# Fitting a minibinder to an anti-sigma factor

The surface covered by this binder stretched across several helices and a connecting loop of an anti-sigma factor from Actinomycetes, mixing hydrophobic patches with polar and charged side chains. The binder had 93 residues and three helices. All structures and binding effects here were computed, so they are plausible guesses rather than measurements.

Target sequence: MDCQQFVELVTDYLEDRLDGPTRASFEQHVQACPGCDTYLDQIRESRRALGRVVLDTISPDARGQLLAAFRTWRSERSGGSGSG

Starting binder: GLEEIKKLMRDVLALAKMGQYLIEEKEEEEMEGLSEEEKEEIREFARVFPKIDDRILFRYFKENGKKPLSEEEIIKIFFEAALELLKLIFKIN

Backbone model:
Amino acid sequence: MDCQQFVELVTDYLEDRLDGPTRASFEQHVQACPGCDTYLDQIRESRRALGRVVLDTISPDARGQLLAAFRTWRSERSGGSGSG
Amino acid sequence: GLEEIKKLMRDVLALAKMGQYLIEEKEEEEMEGLSEEEKEEIREFARVFPKIDDRILFRYFKENGKKPLSEEEIIKIFFEAALELLKLIFKIN
Repeated sequence: MDCQQFVELVTDYLEDRLDGPTRASFEQHVQACPGCDTYLDQIRESRRALGRVVLDTISPDARGQLLAAFRTWRSERSGGSGSG
Repeated sequence: GLEEIKKLMRDVLALAKMGQYLIEEKEEEEMEGLSEEEKEEIREFARVFPKIDDRILFRYFKENGKKPLSEEEIIKIFFEAALELLKLIFKIN
């Protein structure tokens, strides 16, 4: 596992969504890479920082727009012809 | 124009924050009246946003000699991630 692969898995790791082999590889990388260990701690702290950012409440209309676009984007990725 | 994009970026962050609270099972009055299907969609939205944010954070972390980023830098990166997600879901070049 390289540092780029590590970064792509951080969120799934923190939410306990990695399977056993992938989790073990991730944890081995953290032990072998002090910079990535520090980065993992930084990610934990950044989520608290998001909670402290003062943001207006999203309106139902804006929420609906964003979720509709997001739903379409996910559908195109899920139904993509990449195996084609 | 620019003001509309900035508003959308703030809305993305607000939605991501709401989804993170739903994942952590924190109750907000604003979440009353949402169906379980709507809550799950918001959770999924919040799972994609942090993956984009994490990649951008890592790039900045490396560029700063692997020292922790300040809160101001992290907030800047939140807005960068919001813009990237907007480009993906609205197909803006």

Each variant was built on the best design so far, the incumbent, and compared with it.

## The middle of helix 2

R47Y with L88Q underperformed badly in silico. Binder Arg47, on helix 2, had formed a salt bridge with target Glu15, while Leu88, on helix 3, had rested against target Trp73. The variant could not be placed reliably, leaving its new contacts unknown.

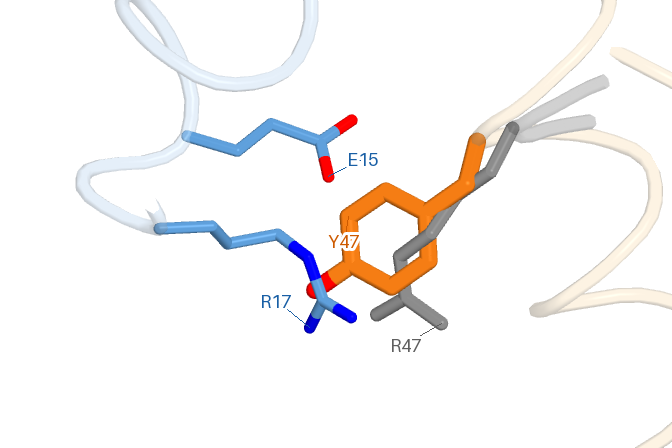
R47Y overlaid on the earlier pose, with the old side chain gray, the new one orange, and target Glu15 and Arg17 blue. Only one of the repeated predictions is pictured each time, with dashes for its possible hydrogen bonds; the text follows the consensus of the predictions, so the two can differ.

E30A and V48E were predicted to be very harmful, and again no dependable pose emerged. Binder loop residue Glu30 had hydrogen-bonded to target Thr57, and Val48 had sat against target Phe70 and Trp73. Burying a carboxylate against those rings was a plausible cost.

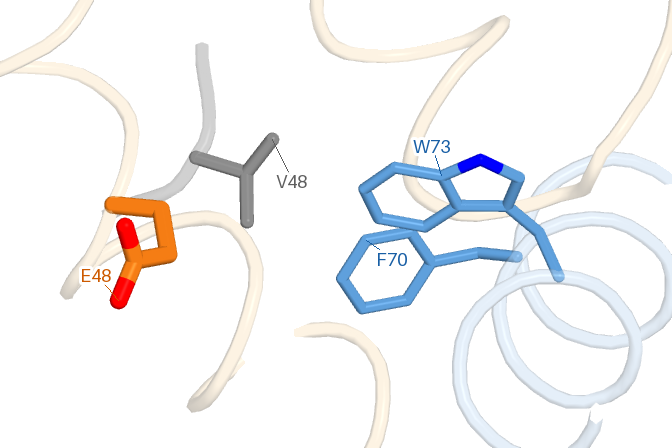
V48E overlaid on the earlier pose, beside target Phe70 and Trp73.

## Along the target's central helix

With D53H and F78L, the modelled interface improved, and both were kept. On helix 2, Asp53 had lacked a steady partner, whereas His53 hydrogen-bonded to target Ser46. On helix 3, Leu78 retained the phenylalanine's contacts with target Ala49 and Leu50 but gave up Ser46 and Val53. Either the new bond or the smaller side chain may have helped.

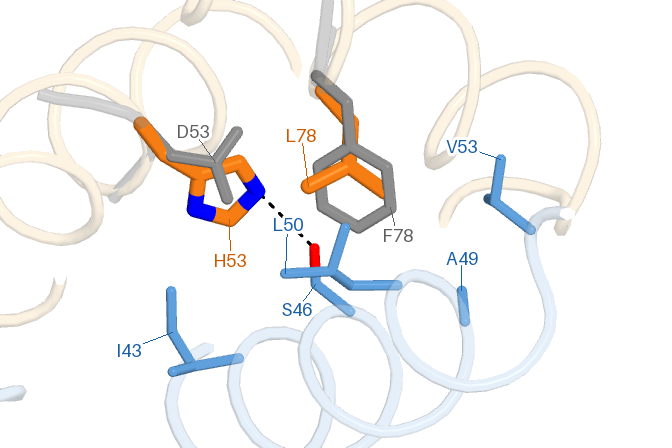
F78L and D53H among target Ile43, Ser46, Ala49, Leu50 and Val53.

The variant carrying D11N and L57F outperformed the incumbent in silico and took its place. Asn11, on helix 1, still touched target Ile58, but without a charge beside that hydrophobic residue. Phe57, on helix 2, kept the leucine's contacts with target Tyr39, Gln42 and Ile43 and added Ser46, perhaps filling the space better.

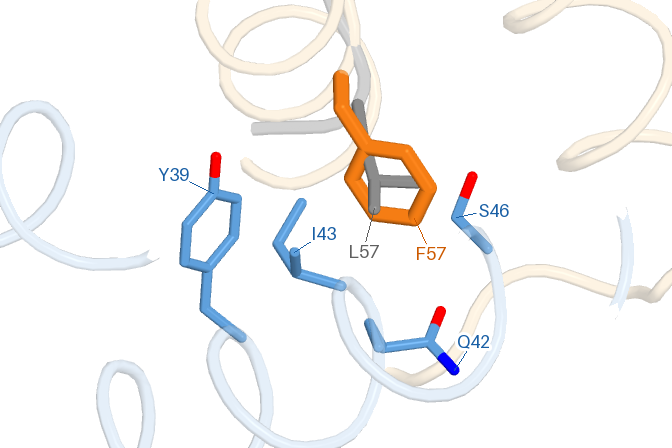
L57F beside target Tyr39, Gln42, Ile43 and Ser46.

## Contacts across the three binder helices

L15R with L69W made the modelled interface deteriorate sharply, leaving no trustworthy pose. Leu15, on helix 1, had nestled against target Arg63, Leu66 and Leu67, so arginine there probably faced both burial and a like charge. Binder loop residue Leu69 had bonded to target Gln42 through its backbone, an arrangement that bulky tryptophan might have disturbed.

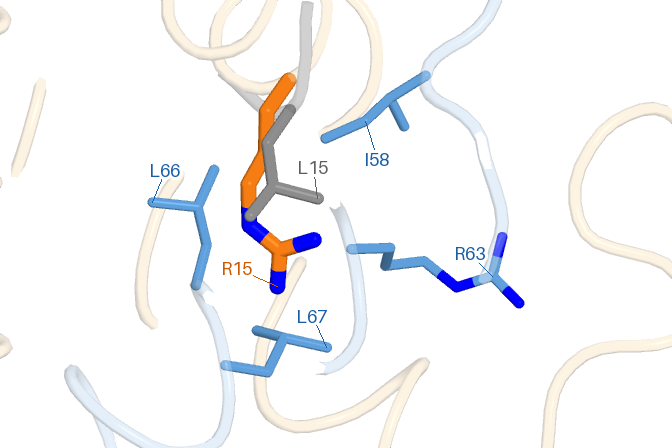
L15R overlaid on the earlier pose, near target Ile58, Arg63, Leu66 and Leu67.

Together, Q20A and I74T were predicted to be harmful. On helix 1, Ala20 lost the glutamine's contact with target Arg47. On helix 3, Thr74 still touched target Ser46 but no longer Glu45. Shortening both side chains apparently left this target helix less well covered.

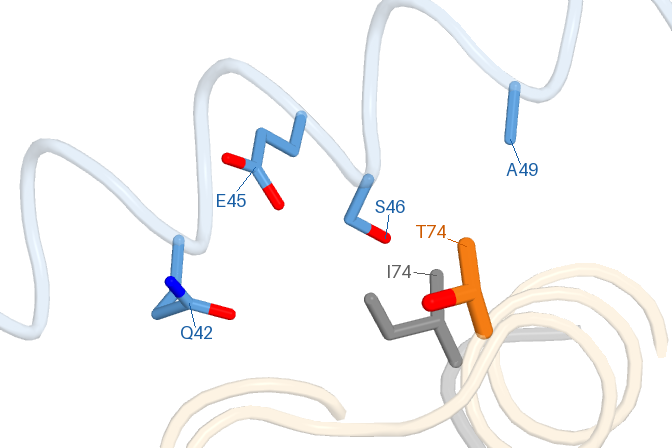
I74T near target Gln42, Glu45, Ser46 and Ala49.

I42W plus D54Y underperformed by a wide margin in silico. Both helix 2 residues gained contacts: Trp42 reached target Arg63 as well as Leu67, and Tyr54 lay against target Val10, Thr11, Leu14 and Ile43. The backbone bond to target Tyr39 survived, but Asp54's hydrogen bond to Thr11 vanished. That loss, or crowding, may have outweighed the added packing.

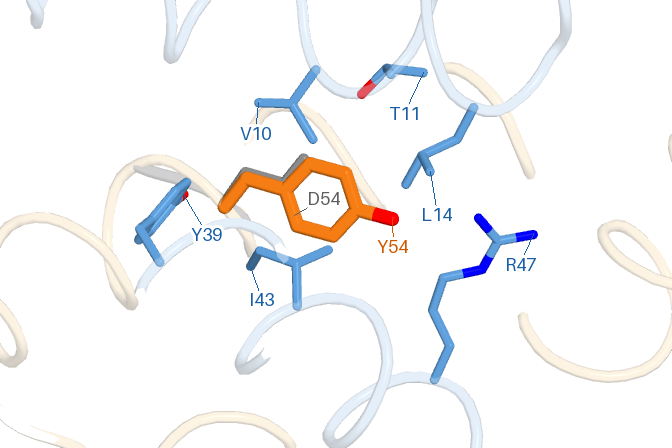
D54Y among target Val10, Thr11, Leu14, Tyr39 and Ile43.

## The target's loop and the helix before it

A14S and P50H were predicted to be helpful and joined the incumbent. On helix 1, Ala14 had only grazed the target's loop, whereas Ser14 met Leu55 there and hydrogen-bonded to the backbone of Asp56 and Ile58. A small hydroxyl suits such exposed backbone. On helix 2, His50 kept the proline's contact with target Thr11 and added Arg47, so either replacement could have contributed.

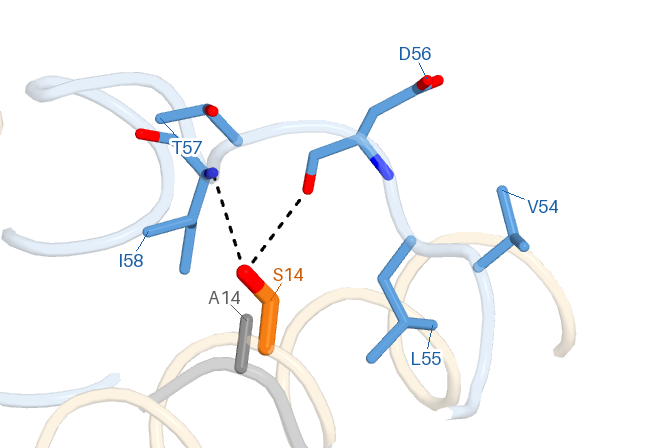
A14S beside the target stretch from Val54 to Ile58.

Q20L with H53K made little difference in silico, so the incumbent stayed. Binder Leu20 traded a hydrogen bond to the backbone of target Arg47 for packing against that residue. Lys53 hydrogen-bonded to target Ser46 as histidine had, suggesting that either could fill the role.

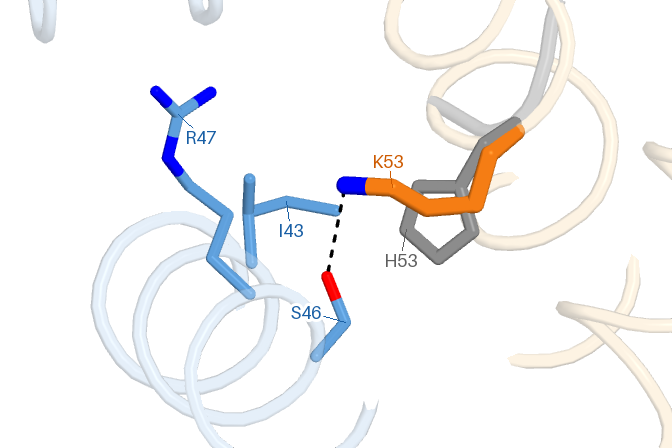
H53K near target Ile43, Ser46 and Arg47.

## Aromatic patches and their polar edges

V48A and K66G were predicted to be harmless, but were not adopted. Binder Ala48 held on to target Phe70 while losing Trp73, and loop position 66 only brushed target Thr38 with either residue. Shrinking Val48 thus seemed tolerable, which fitted the idea that charge had been glutamate's problem.

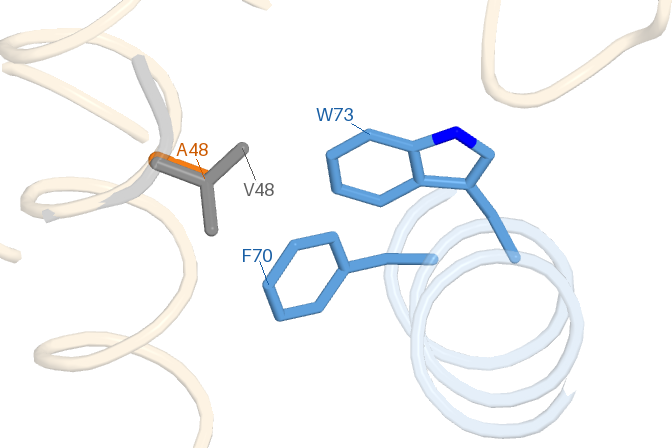
V48A beside target Phe70 and Trp73.

After P68Y and L88D, the modelled interface was about as good as before, and the incumbent remained. Binder loop residue Tyr68 kept contact with target Thr38 and Gln42 and added a hydrogen bond to Asp41. Asp88 still lay against target Trp73. Tolerance of a charge there pointed to R47Y as the likelier problem in the first variant.

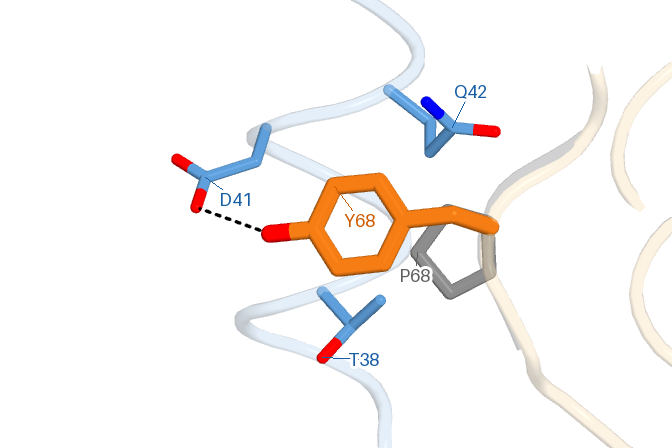
P68Y with target Thr38, Asp41 and Gln42.

The pairing of K51N and K91L underperformed in silico. Lys51, on helix 2, had formed a salt bridge with target Asp12, and Lys91, in the binder's tail, another with target Glu76. Asn51 merely skimmed target Thr11, and Leu91 found no steady partner. The lost charge pairs were the likely cause.

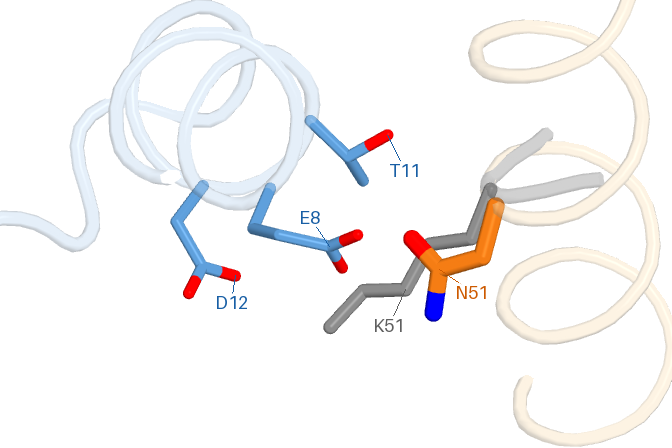
K51N near target Glu8, Thr11 and Asp12.

With F61M and L88I, the modelled interface deteriorated. On helix 2, Met61 kept target Thr38 and Tyr39 but exchanged Gly35 for Gln42, while Ile88 still touched target Trp73. A flat ring may have suited position 61 better, although binder helix 1 also lost packing against target Leu55.

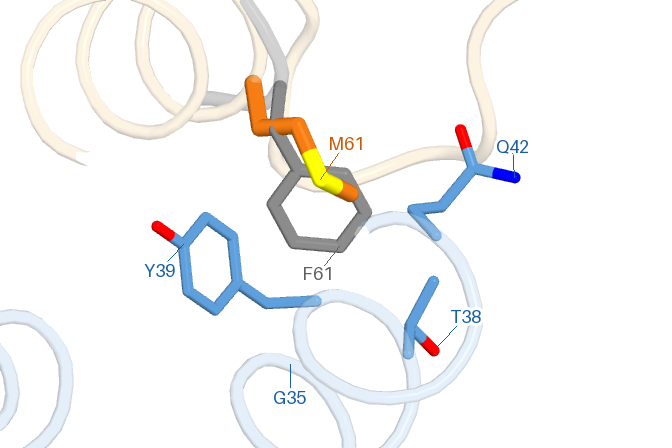
F61M among target Gly35, Thr38, Tyr39 and Gln42.

R10W and F45L came out level in silico and were set aside. Trp10, on helix 1, touched target Leu55 as arginine had, and Leu45, on helix 2, preserved the contact with target Phe70. That contact apparently did not require a second aromatic ring.

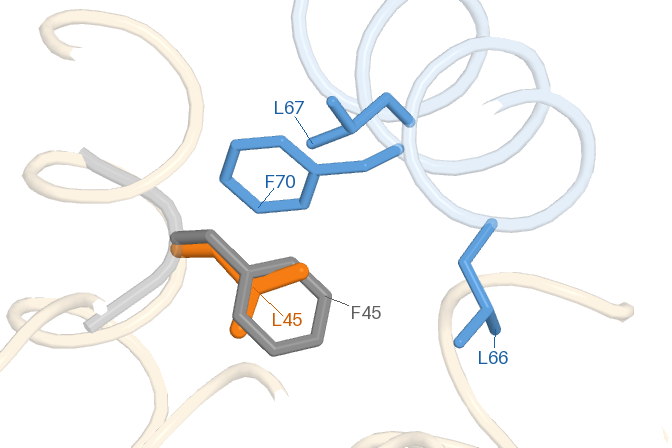
F45L near target Leu66, Leu67 and Phe70.

R47K combined with P68L was predicted to be severely harmful. Binder Lys47 lost the arginine's packing and its salt bridge to target Glu15, yet stayed near the positive target Arg17. It may have kept the repulsion without the attraction. Binder Leu68 also lost target Thr38 while retaining Gln42, so the blame could not be assigned cleanly.

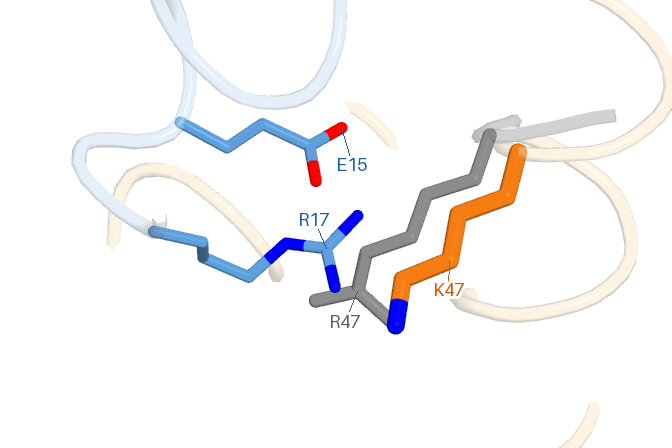
R47K beside target Glu15 and Arg17.

## Around target Leu50

L78Q with F90I left the modelled interface no better or worse overall, and neither was retained. Binder Gln78 lost target Ala49 but kept Leu50 and hydrogen-bonded to the side chain and backbone of Ser46. Those bonds may have offset looser packing at the end of helix 3, where Ile90 scarcely reached the phenylalanine's partners, target Leu66 and Ala69.

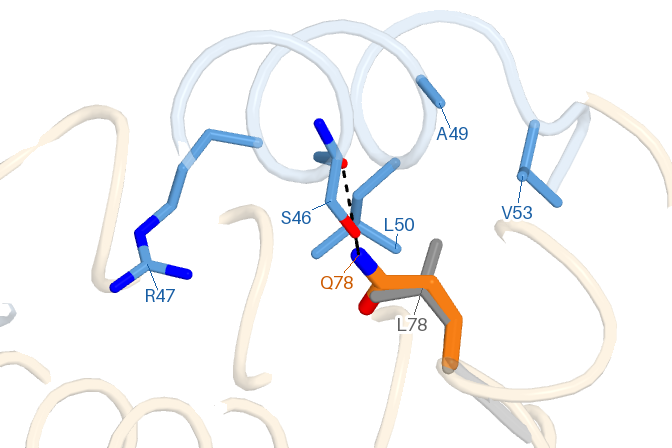
L78Q among target Ser46, Arg47, Ala49, Leu50 and Val53.

L13M and E71S were predicted to be harmless, without displacing the incumbent. On helix 1, Met13 covered target Leu50 and Leu55 just as leucine had. On helix 3, Ser71 gave up a salt bridge to target Arg52, suggesting that this charge pair was dispensable.

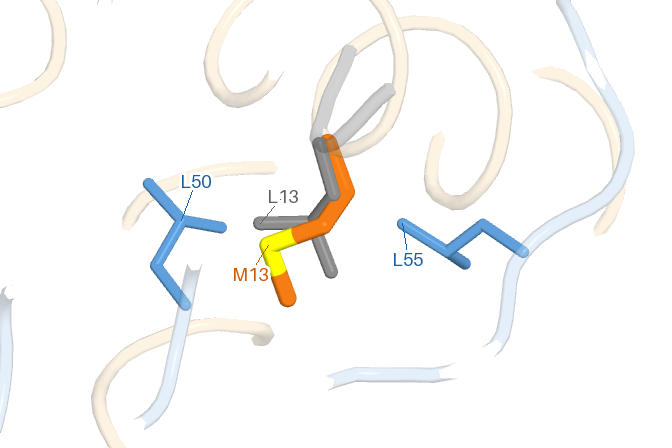
L13M beside target Leu50 and Leu55.

## The whole interface

The best design carried D11N, A14S, P50H, D53H, L57F and F78L, and it far outperformed the starting binder in silico.

Final binder: GLEEIKKLMRNVLSLAKMGQYLIEEKEEEEMEGLSEEEKEEIREFARVFHKIHDRIFFRYFKENGKKPLSEEEIIKILFEAALELLKLIFKIN

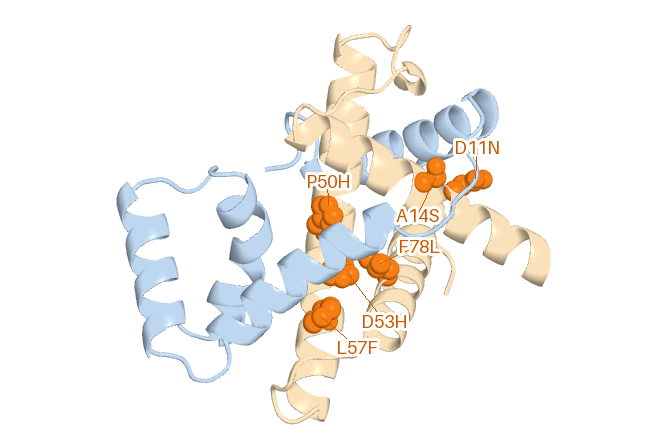
The final complex, with the target pale blue, the binder pale orange and side chains that differ from the start as orange spheres.

Because replacements came in pairs, preferences at single positions remained inferences. The predictions favored hydrophobic binder residues at the main patches: Leu15 against target Leu66 and Leu67, Phe57 and Phe61 around target Tyr39, and Ile74 on the central helix. They also favored hydrogen bonds from Ser14 to the target's loop backbone, from histidine or lysine at 53 to target Ser46, and from Asp54 to target Thr11. Binder Arg47, Lys51 and Lys91 complemented target Glu15, Asp12 and Glu76, while Asn11 and His50 each accompanied a gain.

Binder positions 13, 45, 71, 78 and 88 allowed some freedom. The predictions argued against charges at 15 or 48, large aromatics at 42 and 54 together, and shortening both 20 and 74. They also favored keeping arginine at 47, where even lysine failed to preserve the modelled salt bridge.